# Designing a minibinder against a Percidae homeodomain-interacting protein kinase 1-like protein

The starting design was a 64-residue minibinder with three helices, the second of which lay along a largely hydrophobic surface of the target, a homeodomain-interacting protein kinase 1-like protein from Percidae. All structures and outcomes here were computed, not measured, and real binding may differ.

Target sequence: MGNKPISISPDSNLEELYSLPRRYEVLKLLGQGNFGVVLKCLDQDTKKTVAIKVAKVYTDLNEEASMMQVLMDNNLDQQNIVKFYGGFWMNKYLVFEMLDMSLKNYLCKREAPMSPQDIRTVIQQLAKAFDALTTIGVIHTDVTTTNIMLVDHVRQPFKVKLIDFGLAIFKSKAKHVKIHQTPFFWWGLQKI

Starting design: MDDDDDDEDDERLLKAAARVVRRFRRKGTPDESIEFVARAIASLLKELSGSMSPARLAAILDPE

Structure prediction before any mutation:
Amino acid sequence: MGNKPISISPDSNLEELYSLPRRYEVLKLLGQGNFGVVLKCLDQDTKKTVAIKVAKVYTDLNEEASMMQVLMDNNLDQQNIVKFYGGFWMNKYLVFEMLDMSLKNYLCKREAPMSPQDIRTVIQQLAKAFDALTTIGVIHTDVTTTNIMLVDHVRQPFKVKLIDFGLAIFKSKAKHVKIHQTPFFWWGLQKI
Amino acid sequence: MDDDDDDEDDERLLKAAARVVRRFRRKGTPDESIEFVARAIASLLKELSGSMSPARLAAILDPE
Repeated sequence: MGNKPISISPDSNLEELYSLPRRYEVLKLLGQGNFGVVLKCLDQDTKKTVAIKVAKVYTDLNEEASMMQVLMDNNLDQQNIVKFYGGFWMNKYLVFEMLDMSLKNYLCKREAPMSPQDIRTVIQQLAKAFDALTTIGVIHTDVTTTNIMLVDHVRQPFKVKLIDFGLAIFKSKAKHVKIHQTPFFWWGLQKI
Repeated sequence: MDDDDDDEDDERLLKAAARVVRRFRRKGTPDESIEFVARAIASLLKELSGSMSPARLAAILDPE
């Protein structure tokens, strides 16, 4: 199968910019932020699309890669957490399963609010993910609708997975660390 | 400021979130870990609902 140019918007030169191995064909820029960028790629060995997180110049994703490996070693990809395939080039590049869109983006697109059943469906899945993380002593620290991804909004409505463990920490290190999404957390800790 | 009603509503939501976490927990998960996760879920629920009250959200989580 040849590596033909795929029509993607103004980022059509991403393969040259990011120097990806020939195994990965860049299809689209999915997002960018302080960490670097996320690319949609075709993995030519498996014929599957993947998401590749690329670190900024002079940085790496070693801490996220190490955390994701712990999660995969404990089979947490079976507990509503994104699957991680590995890193390369000293963890400048991290390879993840491709998901649909963030819950935030889906809710912005959608004209109807979530039904009570839809809310329960999402929260039950996240409770399962959080319980699995807690069992191995991991705290995500940045749980928002941008870090909750739909798997397939058409075929599997409100099936979700937790992503972006770049700020995740072990509970043993988190004794007095504020949790971004729960200002009530340190309130309850003081009582205990 | 008047934060008595907010505190009661938040407590209701936190208790409902904690019940969800207990329903799905693995054996041996400590109680303090349950409250920790319940706070994350409560915060997320407020984001998901937009205008839905904490009491309504609590009822959704714990329908019976």

On the binder's helix 2, V37, I41, L44, L45 and L48 covered a patch that included target I123, L126, A127 and F130, while E47 hydrogen-bonded to target T145. Binder F24 on helix 1 and I60 and L61 on helix 3 flanked this row, and loop residues R26 and T29 hydrogen-bonded to target D131. Each design below carried one mutation and was compared with the parent sequence, meaning the best design up to that point.

## 1. L48E

Binder L48, on helix 2, packed against target L103 and T145. Modelled in complex with the target, the L48E variant was seemingly a weaker binder. It could not be placed reliably, probably because a charged carboxylate is costly to bury among hydrophobic side chains.

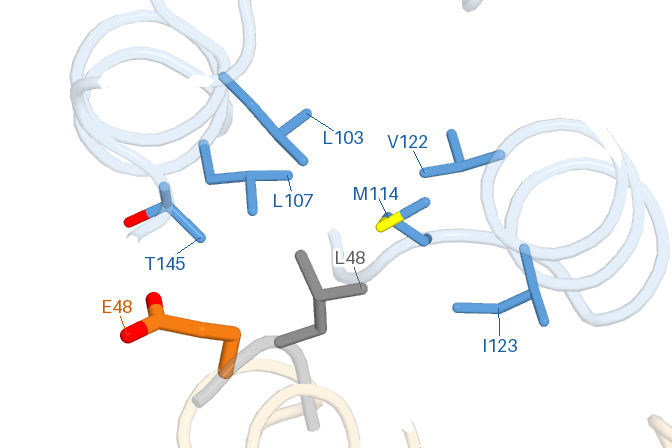
L48E near target L103, M114, V122 and T145, with the old side chain gray, the new one orange and target residues blue. In every panel, a dashed line is a polar contact in that particular model; the text follows the consensus of the predictions, so the two can differ.

## 2. V20L

Binder V20, on helix 1, only grazed target I123 and A127. Judged against the parent sequence, V20L left predicted binding about the same. Leucine reached both residues and target Q124, but contacts elsewhere were both gained and lost, perhaps cancelling out.

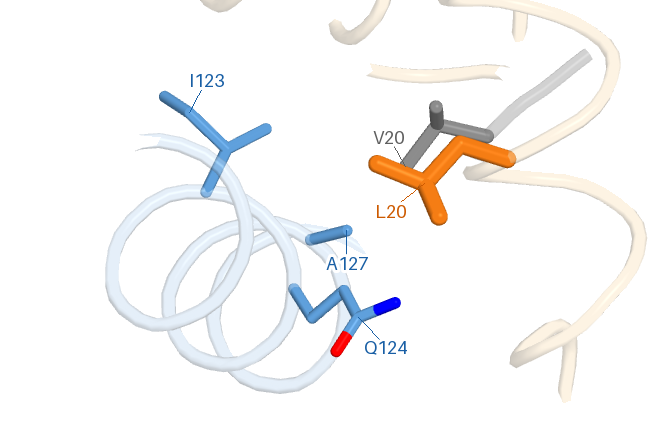
V20L beside target I123, Q124 and A127.

## 3. F24K

Binder F24, on helix 1, rested against target Q124. The F24K variant was predicted to bind less strongly than the parent sequence. The model found no dependable arrangement for the complex, suggesting that a flexible, charged side chain was a poor substitute for nonpolar packing here.

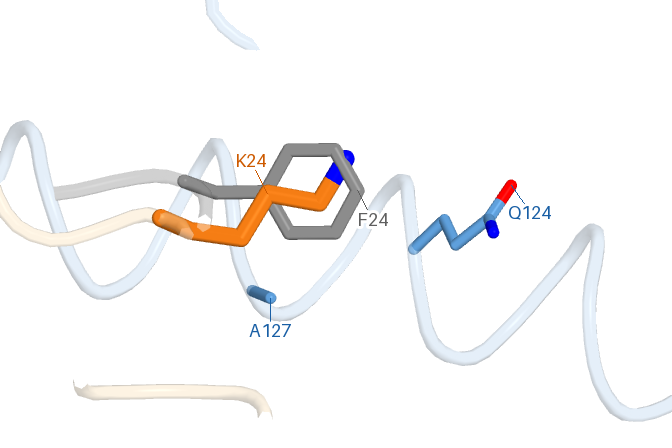
F24K beside target Q124 and A127.

## 4. L45A

Binder L45, on helix 2, packed against target I123. In the modelled complex, the L45A variant appeared to be a stronger binder, and it became the parent sequence. Alanine still touched I123. Binder F24 gained target K128 and binder L48 traded target T145 for V122, while binder I60 lost target I119. The smaller side chain may have let the helices settle more comfortably.

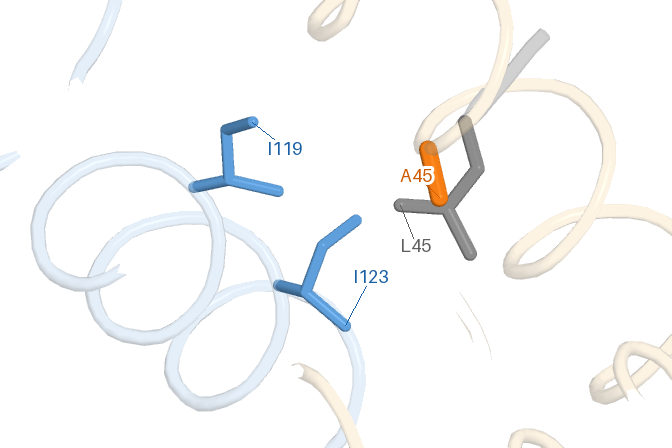
L45A beside target I119 and I123.

## 5. V37T

Binder V37, on helix 2, lay against target F130. Relative to the parent sequence, V37T brought no real change in computed binding. Threonine, similar to valine in shape, kept that contact, and its hydroxyl apparently found no steady partner on the target.

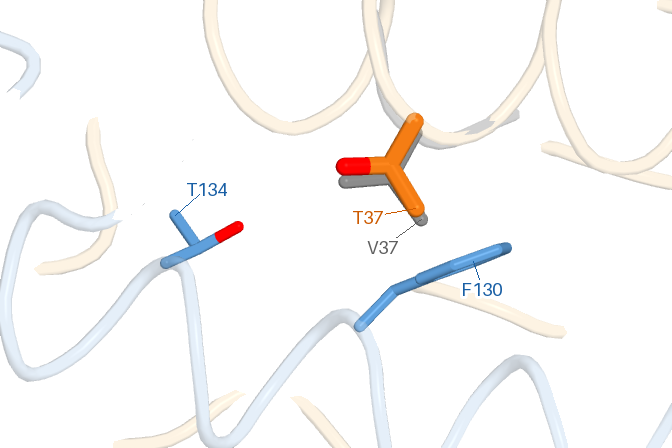
V37T beside target F130 and T134.

## 6. L61Q

Binder L61, on helix 3, packed against target I123. The L61Q variant was predicted to bind far less strongly than the parent sequence. No trustworthy binding arrangement emerged. A polar amide probably could not replace leucine in covering I123 or holding helix 3 in place.

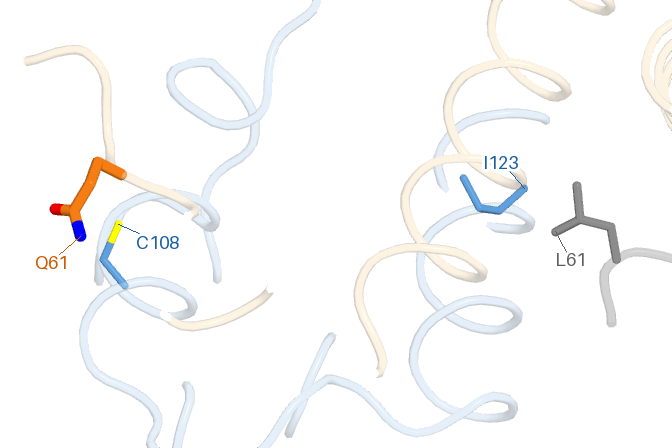
L61Q, laid onto the earlier design's pose, near target C108 and I123.

## 7. R56V

Binder R56, on helix 3, brushed target P116. Modelled with the target, the R56V variant seemed no different as a binder. Valine made no lasting contact with the target, which suggests that the arginine had contributed little.

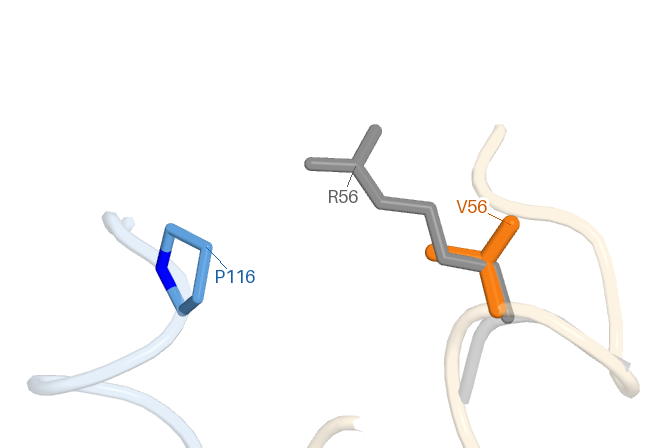
R56V near target P116.

## 8. V20L with A45 present

In the parent sequence carrying A45, binder V20 made only glancing contact with target A127. Against that parent, V20L again left predicted binding essentially unchanged. Leucine packed against target I123, and binder M52 reached target I119, so additional contact alone was evidently not enough.

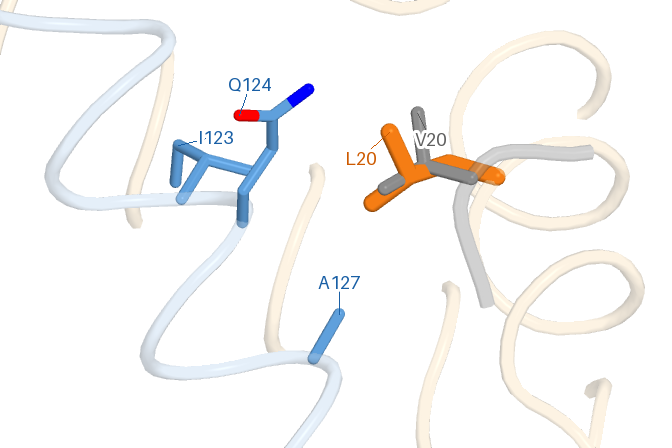
V20L with target I123, Q124 and A127.

## 9. R56F

This design returned to binder R56 and its faint contact with target P116. The R56F variant was expected to bind less strongly than the parent sequence. The ring packed against P116 and binder M52 gained target P116 and I119, while binder F24 lost target A127. The contacts did not explain the decline, since R56V had lost A127 too without penalty.

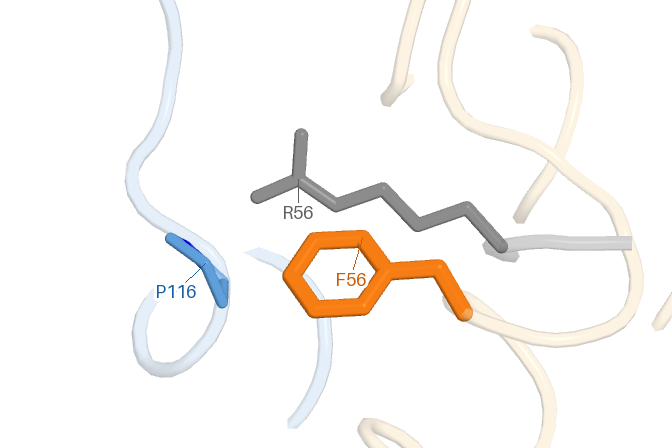
R56F near target P116.

## 10. L44I

Binder L44, on helix 2, packed against target T144 and I148. In the model, the L44I variant was seemingly a stronger binder, and it was carried forward alongside A45. Isoleucine kept both contacts and also engaged target L126, although binder R26 lost target T135. Branching nearer the backbone probably suited the shape of this hydrophobic hollow.

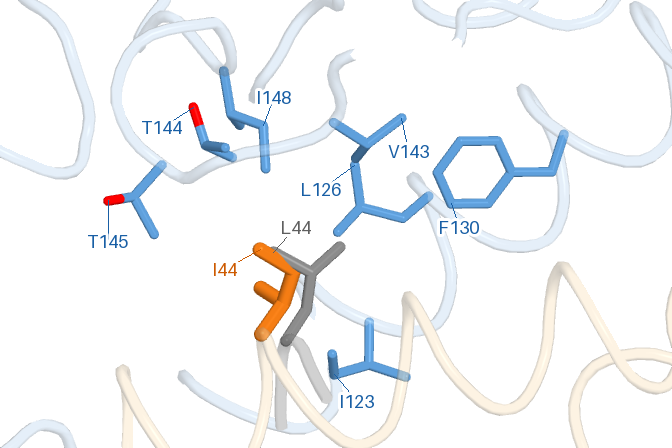
L44I among target L126, F130, V143, T144 and I148.

## 11. F24V

Binder F24 now lay against target Q124 and A127. Compared with the parent sequence, F24V made little difference to predicted binding. Valine kept A127 and exchanged Q124 for target K128. Taken with F24K, this suggested that nonpolar character mattered more here than an aromatic ring.

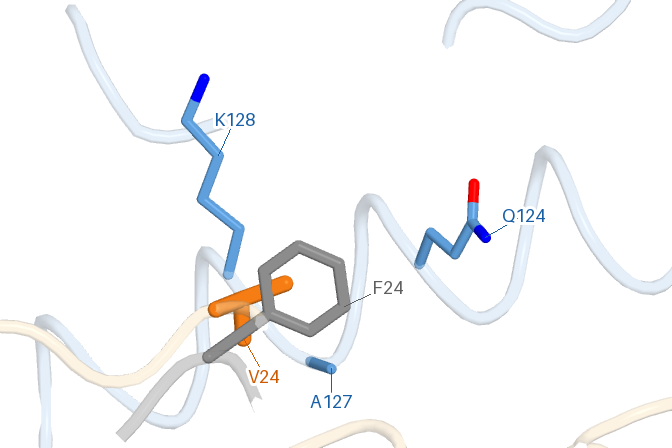
F24V beside target Q124, A127 and K128.

## 12. E47L

Binder E47, on helix 2, both touched and hydrogen-bonded to target T145. The E47L variant was computed to bind less strongly than the parent sequence. Leucine found no stable target contact, and binder I44 shifted from target T144 and I148 toward I123 and F130. A hydrophobic side chain may have been ill suited to this polar edge.

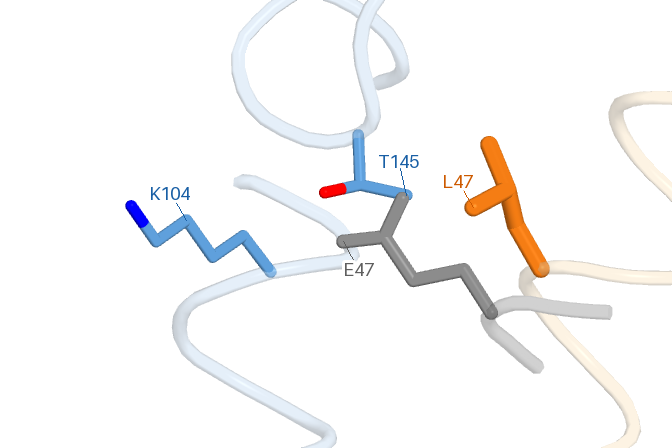
E47L near target K104 and T145.

## 13. E47D

Here binder E47, the hydrogen-bonding partner of target T145, was shortened to aspartate. The modelled E47D variant seemed about as good a binder as the parent sequence. Aspartate only skimmed T145, without the hydrogen bond. That bond therefore looked dispensable, and polarity or negative charge was more likely what leucine had lacked.

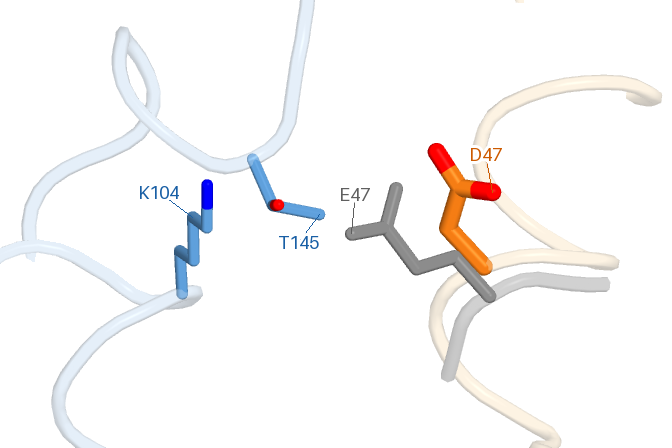
E47D near target K104 and T145.

## 14. V20F

Binder V20 was still in light contact with target I123 and A127. Judged against the parent sequence, V20F diminished predicted binding. Phenylalanine packed against both and against target Q124, much as leucine had in design 2. The contacts alone did not account for the loss, though the rigid ring may have been too bulky.

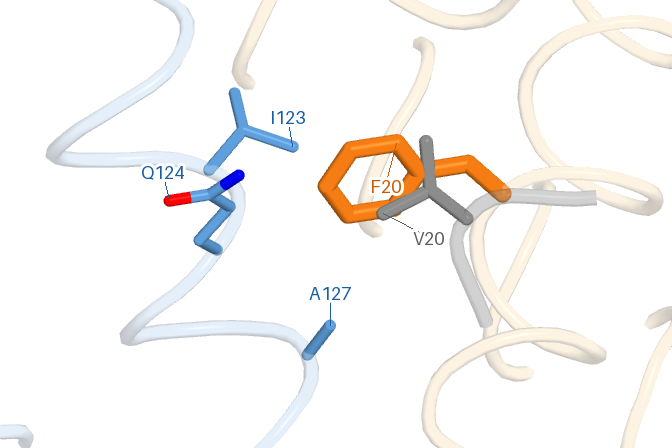
V20F beside target I123, Q124 and A127.

## 15. S43A

Binder S43, on helix 2, had no consistent contact with the target. The S43A variant was predicted to bind about as strongly as the parent sequence. Alanine touched target F184, but a lone methyl group probably buried too little surface to matter.

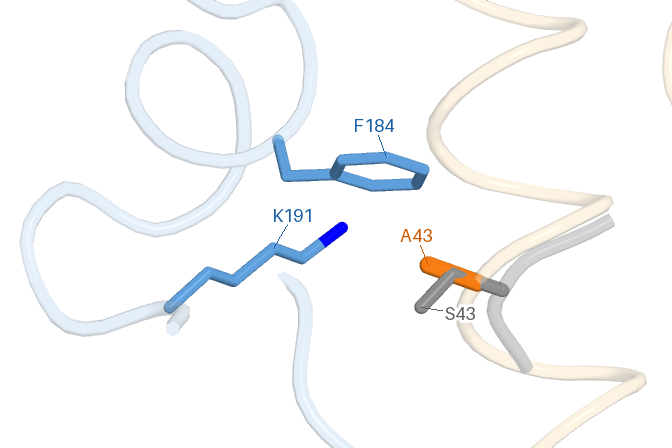
S43A near target F184 and K191.

## 16. V37N

Binder V37 still packed against target F130. Modelled in the complex, the V37N variant appeared to be a stronger binder and became the parent sequence. Asparagine retained F130 and hydrogen-bonded to target T134, which binder S33 also came to pack against. Its amide likely reached a partner that the shorter threonine had missed in an earlier parent.

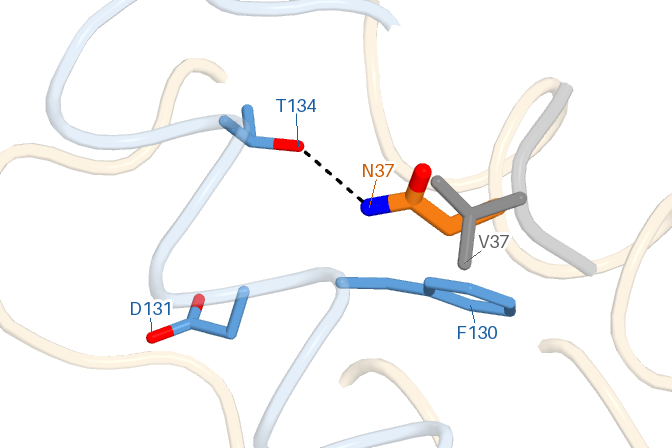
V37N beside target F130, D131 and T134.

## 17. R39E

Binder R39, on helix 2, made no persistent contact with the target. Against the parent sequence, R39E produced no clear change in expected binding. Glutamate touched target F185, but the tolerance of a charge reversal suggested a peripheral position.

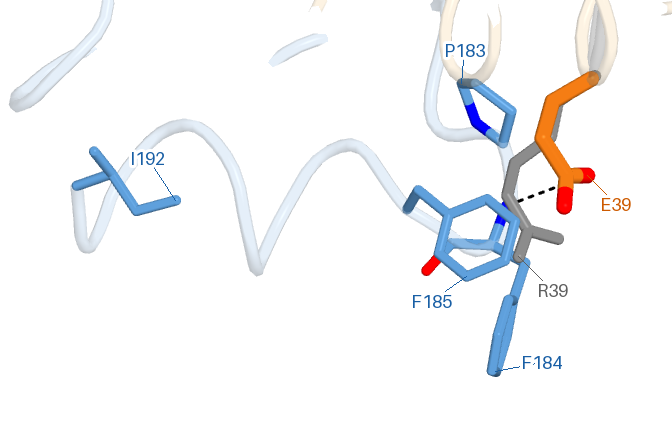
R39E near target P183, F184 and F185.

## What the predictions favor

The best design overall was design 16, which combined L45A, L44I and V37N. It was predicted to bind far better than the starting design, with a confidently modelled interface.

Final design: MDDDDDDEDDERLLKAAARVVRRFRRKGTPDESIEFNARAIASIAKELSGSMSPARLAAILDPE

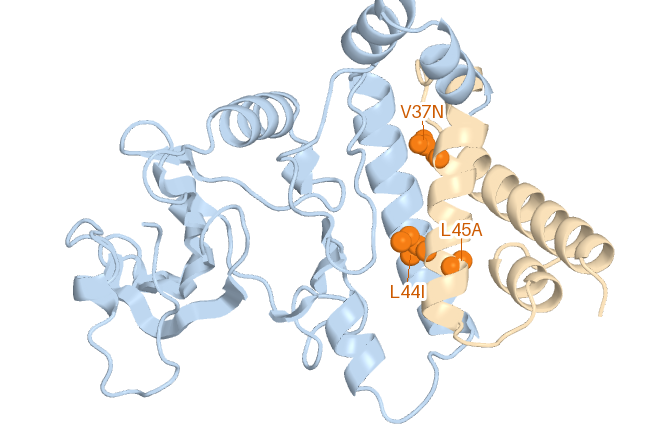
The final complex, with the target pale blue, the binder pale orange and side chains that differ from the start as orange spheres.

The predictions favored a well-fitted hydrophobic core around target I123, L126 and F130. On the binder, that meant isoleucine at 44, a small alanine at 45, and leucines at 48 and 61. Binder I41 and I60 also packed against the target, but were never varied. Position 24 accepted either phenylalanine or valine.

At the edges, the models favored asparagine at binder position 37, bridging target F130 and T134, and an acidic side chain of either length at 47. Binder R26 and T29 hydrogen-bonded to target D131, and binder E32 formed a salt bridge with target K171, though these positions went untested. The mutations tried at binder positions 39 and 43 mattered little.

The predictions argued against charge at binder positions 24 and 48, leucine at 47, phenylalanine at 20 or 56, and above all a polar side chain such as glutamine at 61. In these models, the target rewarded shape and well-placed polarity more than added bulk.